Binding a charged helical surface of a bacterial ester cyclase

This site on a bacterial ester cyclase is largely helical, and its small hydrophobic side chains lie among acids and arginines. A partner must cover the nonpolar surface while accommodating charges of both signs, which are costly to strip of water. The candidate is a 78-residue minibinder. All structures and effects on binding described here come from computation, not experiment.

Target sequence: MTHTRTRDELVARLVRAGELEISGESQQEADSYFDTENFAFHGPDGFDSDYAGLTEYFQSIRAAFEDRTIRRGIIIAEGDRIACQTWIEGTFTGPFTHSPVGKLEPNGARIVWDLMNMFRFDNRGRLVEEFVRTDNRSFLRQLGAEVT

Starting binder sequence: SLEEAYRDFVEFAKEEYAEYLTDGEVDEVAAVLRDKGENASAKQVKAEFEKRGYSEDQLFQIAILLVIYKMRMERARR

Predicted complex (target, then binder):
């Protein structure tokens, strides 16, 4: 009845929002999927931001990486929350200002964000909160940064 | 079956997107999605309906319906 329909709609909004963050096709449409005033992002290593900060982060990705893709793996939905696997890929061809360690020069490698995400939605289906976890050591090695 | 999934999609869209699309508009959207297939991009679909005079708010909803359509058709193939 309504439960499966609600899940499909929330997953679709999540998938579409991610595609737009990666492609940059329409910021206006991307904005429409978020509660932009109240959105809270909780990234790895205490990287916390609002919607403007998340937007700036994806702008930095689009500037630094070519041939970008995003896909989801396992998706688990319960009520207004979705947890999923996500892979974002791109070829590192320009400076990456928003890496975990600041600006990094490109190394030409194919980089993979190997992520676990949790999302929360409001009752209008807009994104209000996101948590991201990843293995930052592995990610930094891909970027050619020194890790210990 | 794929035919059942298509009919269910049309019913779903008419029920849940009535604030944005008339029944006739849903029929038109669903037919175009079916004709273009699951590989159609959101950009292509939005451009098609923009030429047909759909509003920007409707185009955003159509982009969501495209994702739902793809998910449901993929599920039905299994």
């Amino acid at each position: 009845m309504t439960h499966t329909r609600t899940r499909d709609e929330l997953v679709a909004r999540l998938v579409r929002a991610g595609e737009l963050e990666i492609s940059g096709e329409s910021q206006q449409e991307a904005d429409s999927y978020f509660d932009t005033e109240n959105f809270a992002f909780h990234g790895p290593d205490g990287f916390d931001s609002d919607y403007a900060g998340l937007t700036e982060y994806f702008q930095s990705i689009r500037a630094a990486f070519e041939d970008r893709t995003i896909r989801r793996g396992i998706i688990i939905a319960e009520g207004d929350r979705i947890a999923c696997q996500t892979w974002i890929e791109g070829t590192f061809t320009g400076p990456f200002t928003h890496s975990p360690v600041g600006k990094l020069e490109p190394n030409g490698a194919r980089i993979v964000w190997d992520l676990m995400n949790m999302f929360r939605f409001d009752n209008r289906g807009r994104l209000v909160e996101e948590f991201v976890r990843t293995d930052n050591r592995s990610f930094l090695r891909q970027l050619g940064a020194e890790v210990t | 079956s794929l035919e059942e999934a298509y009919r269910d999609f049309v019913e779903f869209a008419k029920e849940e997107y009535a604030e944005y699309l008339t029944d006739g508009e849903v029929d038109e959207v669903a037919a175009v999605l079916r004709d273009k297939g699951e590989n159609a991009s959101a950009k292509q679909v939005k451009a098609e309906f923009e030429k047909r005079g759909y509003s920007e708010d409707q185009l955003f909803q159509i982009a969501i319906l495209l994702v739902i359509y793809k998910m449901r058709m993929e599920r039905a193939r299994r």

The binder's fourth helix supplies most of the starting interface, laying F60, A63, I64, V67, I68 and M71 against the target, while its R72 and R75 pair with target D8. Each design mutates the running best, initially this binder, and is compared with it.

The first mutation is M71->F, where the methionine packs against target D8, V11 and A12. The binder is predicted to bind far less readily, and no reliable pose emerges. A rigid ring may fit poorly where a flexible chain lay.

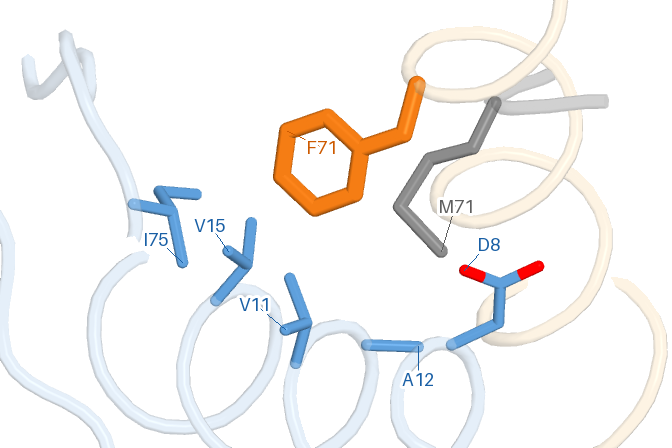
M71->F beside target D8, V11, A12, V15 and I75, with the old side chain gray, the new one orange and target residues blue. Throughout, dashed lines are the polar contacts of just the one model drawn; only those that persist from model to model count as bonds in the text.

In A42->Y + A63->R, the first alanine grazes target R16 from the third helix and the second packs against it. This binder is likely much looser than the running best, with no dependable placement. Crowding or charge repulsion at R16 could be responsible, but this design cannot separate the mutations.

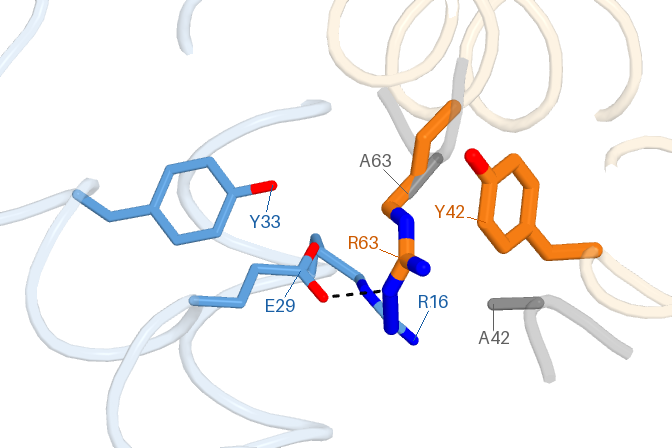
A42->Y + A63->R with target R16, E29 and Y33.

V67->E replaces a valine resting on target A12 and V15. Predicted affinity is about unchanged. The glutamate keeps A12 but loses V15, suggesting that the latter contact is dispensable. The valine stays.

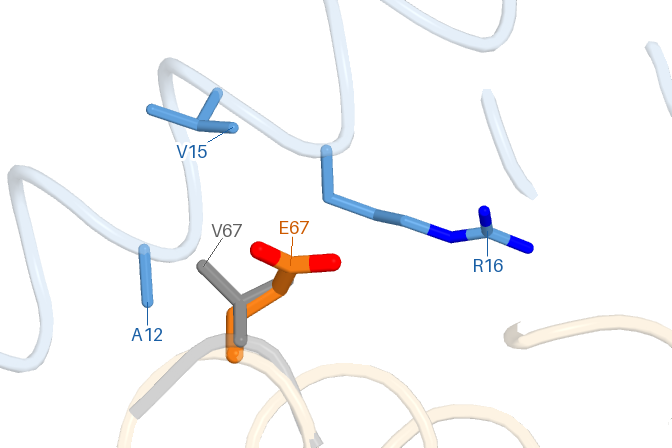
V67->E with target A12, V15 and R16.

E16->Q alters a first-helix residue with no lasting target contact. Computed binding falls steeply, and the complex has no trustworthy pose. The starting contacts do not explain this.

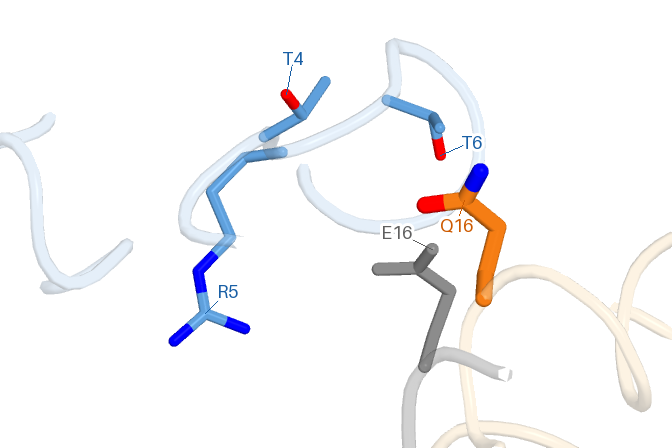
E16->Q with target T4, R5 and T6.

R72->M removes an arginine that forms a salt bridge with target D8. In the model, binding appears essentially unaffected. Methionine only brushes D8, while binder K46 gains a salt bridge to target E25, which may compensate. The arginine is retained.

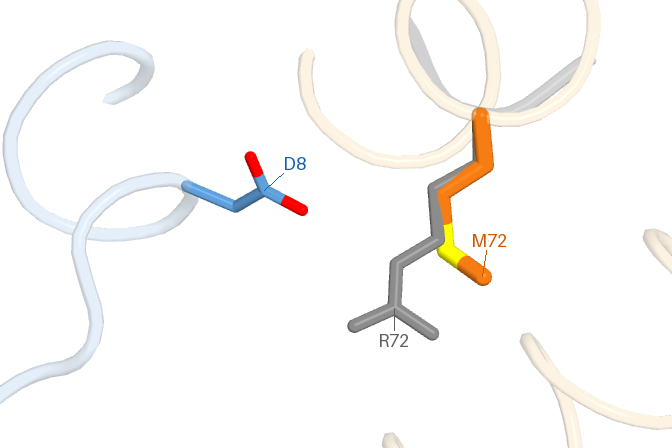
R72->M with target D8.

F12->W enlarges a first-helix residue that makes no consistent contact with the target. The complex is expected to form far less readily, and no convincing pose is found. The larger ring might disturb the binder's own packing, though the contacts cannot show that.

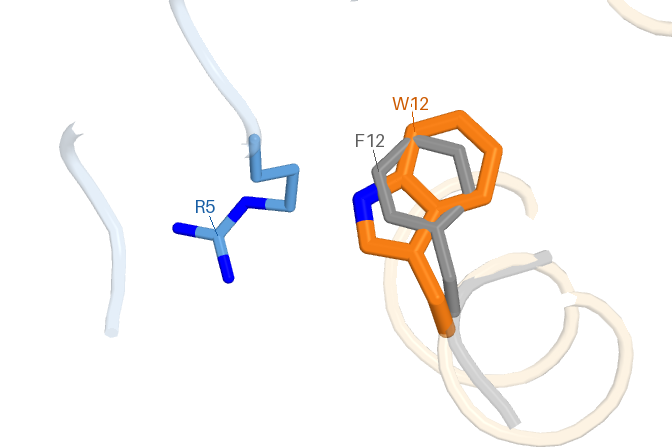
F12->W laid onto the earlier design's pose, with target R5.

F12->A + I64->T changes the same phenylalanine along with an isoleucine packed against target A12, R13, R16 and Y33. The binder is predicted to bind much less readily and cannot be placed with confidence. Either a cavity within the binder or a hydroxyl in the middle of the interface could be the cause.

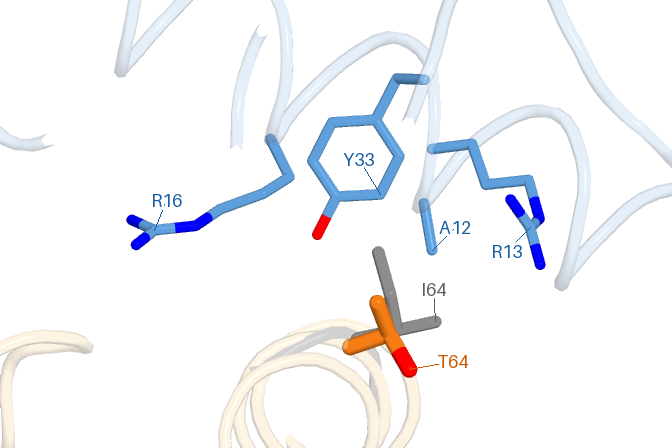
I64->T laid onto the earlier design's pose, with target A12, R13, R16 and Y33.

M71->R returns to the methionine on target D8, V11 and A12. This binder is likely tighter and becomes the running best. Arginine packs on V11 alone; binder K46 gains a salt bridge to target E25, and binder R75 no longer lies close to the like-charged target R7. Unlike phenylalanine, arginine may offer a flexible stem for packing and a tip comfortable in water.

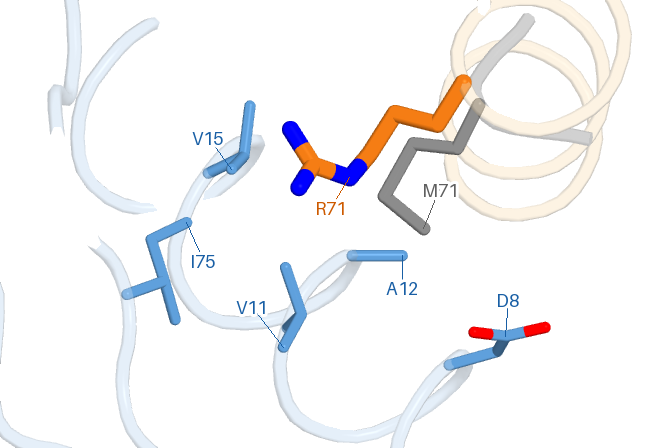
M71->R with target D8, V11, A12, V15 and I75.

Q61->E adds charge at a fourth-helix position with no persistent target contact. Predicted affinity is reduced, so the mutation is set aside. The glutamate sits near target E9, and repulsion in this pose may shift the binder. Although its F60 gains target Y33, its Y17, K46 and E56 lose polar links to target E9, E25 and Q28, respectively, and its R75 again approaches target R7.

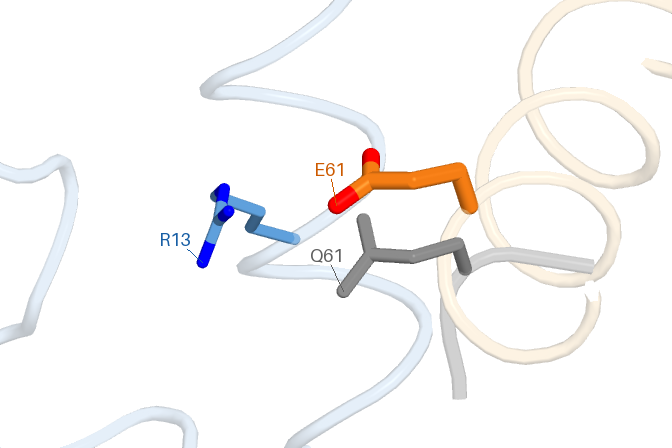
Q61->E with target R13.

In F60->Y + R71->F, the phenylalanine starts on target Q28, E29 and S32, and the arginine on target V11. Computed binding drops sharply. Tyrosine loses Q28, and F71 makes no stable contact. Binder F12 gains target R5, but Y17 loses its hydrogen bond to target E9. The earlier result with F71 makes it the likelier cause, without clearing the tyrosine.

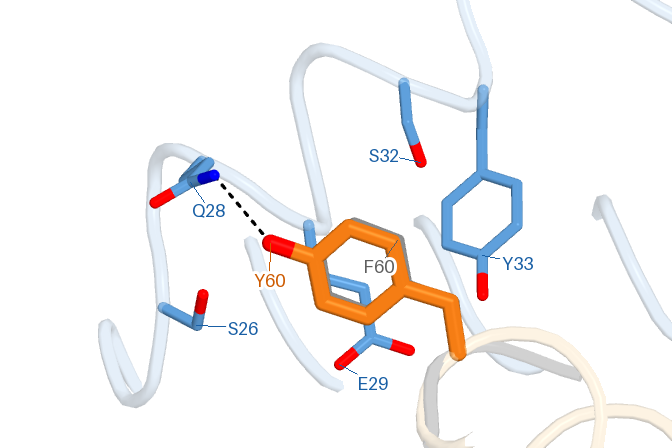
F60->Y with target S26, Q28, E29, S32 and Y33.

A42->Y now comes alone, replacing the alanine that grazes target R16. It appears to impair modeled binding severely, leaving no credible pose. The tyrosine is thus sufficient for a large loss, probably because there is too little room beside R16.

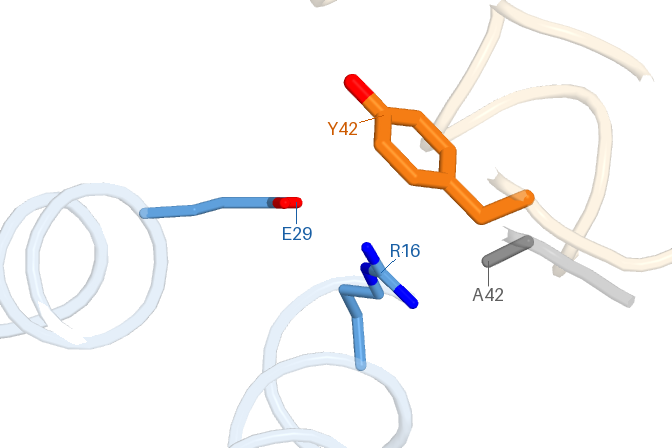
A42->Y with target R16 and E29.

I64->V trims the isoleucine lying against target A12, R13, R16 and Y33. The complex is expected to form more readily, making this the running best. Valine gives up R16 but keeps the others, and binder F60 gains a backbone hydrogen bond with target Y33. A smaller side chain that remains nonpolar may let the helix settle closer.

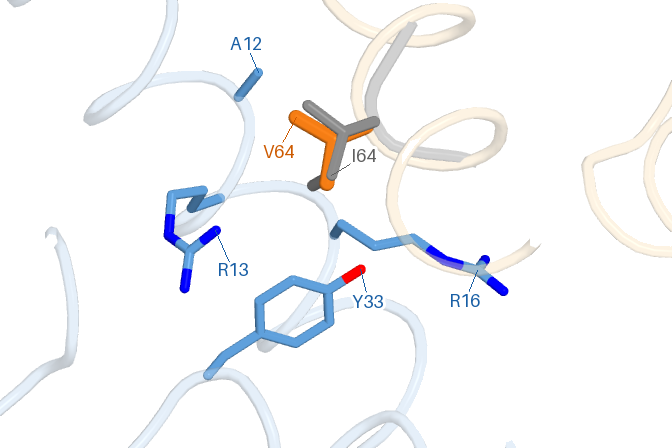
I64->V with target A12, R13, R16 and Y33.

F60->N + R78->Q replaces the ring on target Q28, E29 and S32, together with a terminal arginine that has no regular contact. The binder is predicted to bind more readily, and both mutations are carried forward. Asparagine keeps E29 and the backbone hydrogen bond with Y33, while Q78 stays free. Binder E56 now packs on target Q28, and I68 on target E9. A small amide plausibly suits this polar patch, though neither mutation is tested alone.

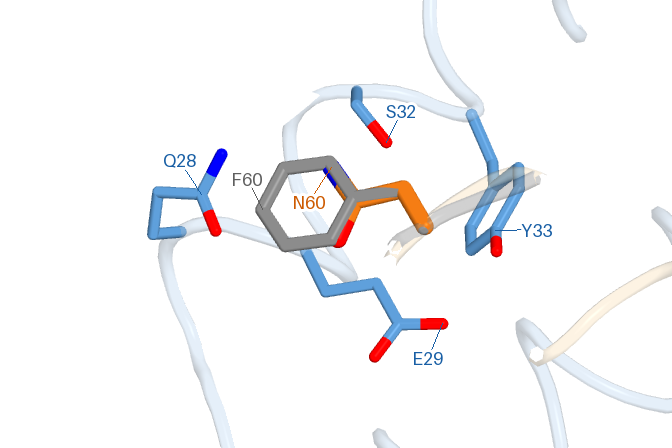
F60->N with target Q28, E29, S32 and Y33.

Q61->E comes again, in a binder whose glutamine now lightly touches target R13. The result is likely on par with the running best, and it is not kept. This time the glutamate forms a salt bridge with R13, whose benefit may just offset the cost of desolvating the charges.

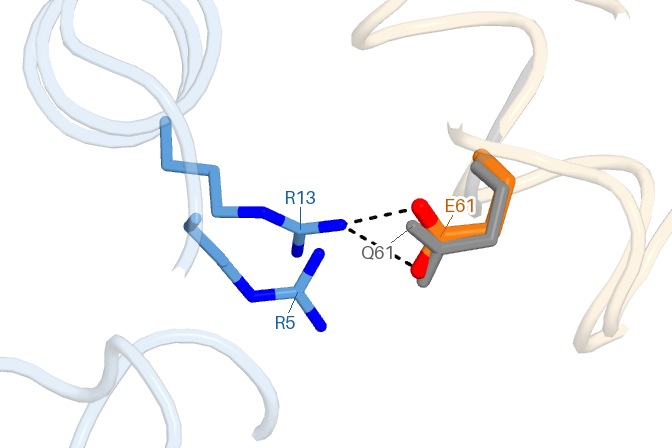
Q61->E with target R5 and R13.

E56->L + R71->A replaces residues packed on target Q28 and V11, respectively. Predicted affinity is greatly reduced. Leucine still meets Q28 and binder K43 gains target E25, but alanine loses hold of V11. That loss is a plausible cause, although removing the charge at 56 may also matter.

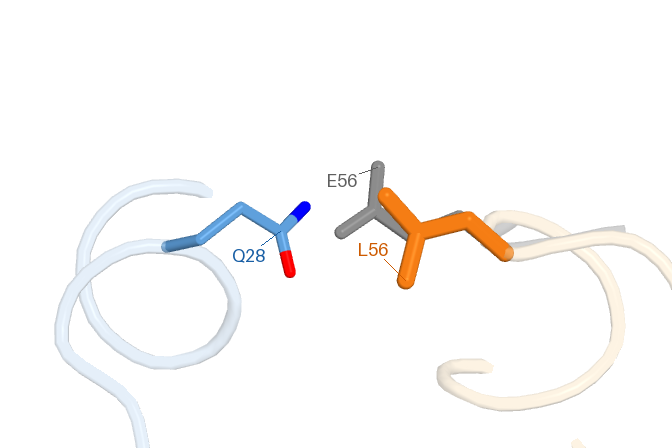
E56->L with target Q28.

E15->F + R71->I changes a first-helix glutamate without steady target contact and the arginine on target V11. Computed binding moves strongly downward. F15 stays unengaged and isoleucine still touches V11, but binder Y17 loses target E9, V64 loses target A12, and R75 nears target R7 again. Touching V11 is apparently not enough, though either mutation could have displaced the binder.

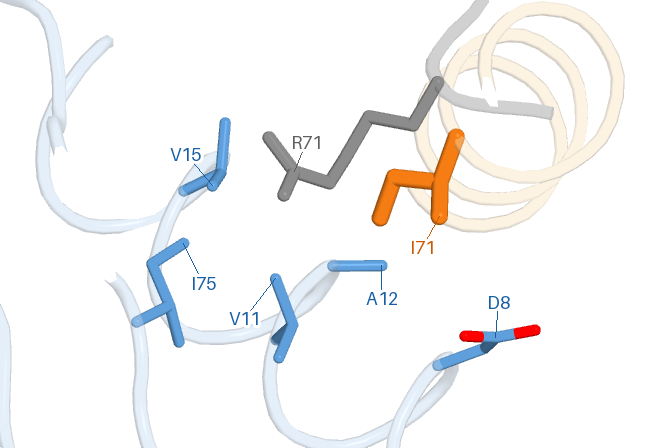
R71->I with target D8, V11, A12, V15 and I75.

Y17->F + Q61->E changes a loop tyrosine now packed on target E9 and the glutamine brushing target R13. The pair appears to enhance modeled binding and becomes the running best. Phenylalanine keeps E9 and glutamate bridges to R13, while binder I68 loses E9. Because Q61->E alone is neutral on this background, removing the hydroxyl seems to make the difference, by itself or together with the salt bridge.

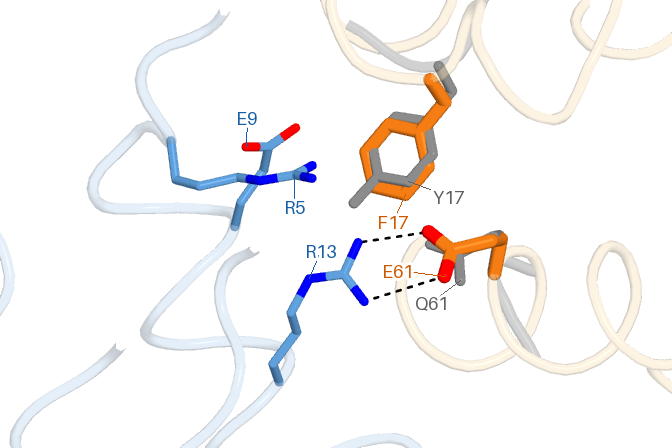
Y17->F + Q61->E with target R5, E9 and R13.

This design is the overall best, carrying Y17->F + F60->N + Q61->E + I64->V + M71->R + R78->Q. Its interface is confidently modeled, and it is predicted to bind far better than the starting binder.

Final binder sequence: SLEEAYRDFVEFAKEEFAEYLTDGEVDEVAAVLRDKGENASAKQVKAEFEKRGYSEDQLNEIAVLLVIYKRRMERARQ

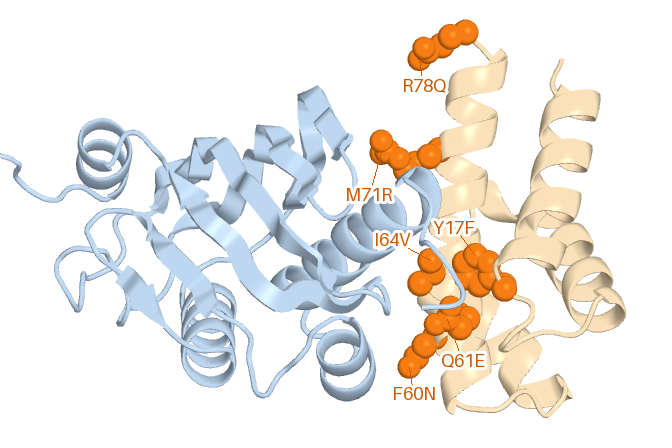
The whole final complex, with the target pale blue, the binder pale orange and side chains that differ from the start as orange spheres.

The predictions favor a helix with compact nonpolar residues at its center and polar ones around them. Binder A63 meets target R16, V64 meets R13 and Y33, I68 meets D8 and A12, and V67 covers A12 and V15, though it tolerates glutamate. Position 71 does best with a long, flexible arginine over target V11. At the other end, a small polar N60 lies against target E29 and E56 hydrogen-bonds to target Q28.

Complementary charges complete the modeled interface: binder R72 and R75 with target D8, K46 with E29, E19 with R5, and E61 with R13. Individual pairs can count for little, as R72->M and Q61->E suggest. Binder F17 supplies a nonpolar ring against target E9. Binder F12 and E16 are best preserved, and in the final model they reach target T6. The predictions argue against bulk at 42, a ring at 71 and an acid placed beside target E9; alanine and isoleucine at 71 and threonine at 64 are also suspect, although each appears only alongside another mutation.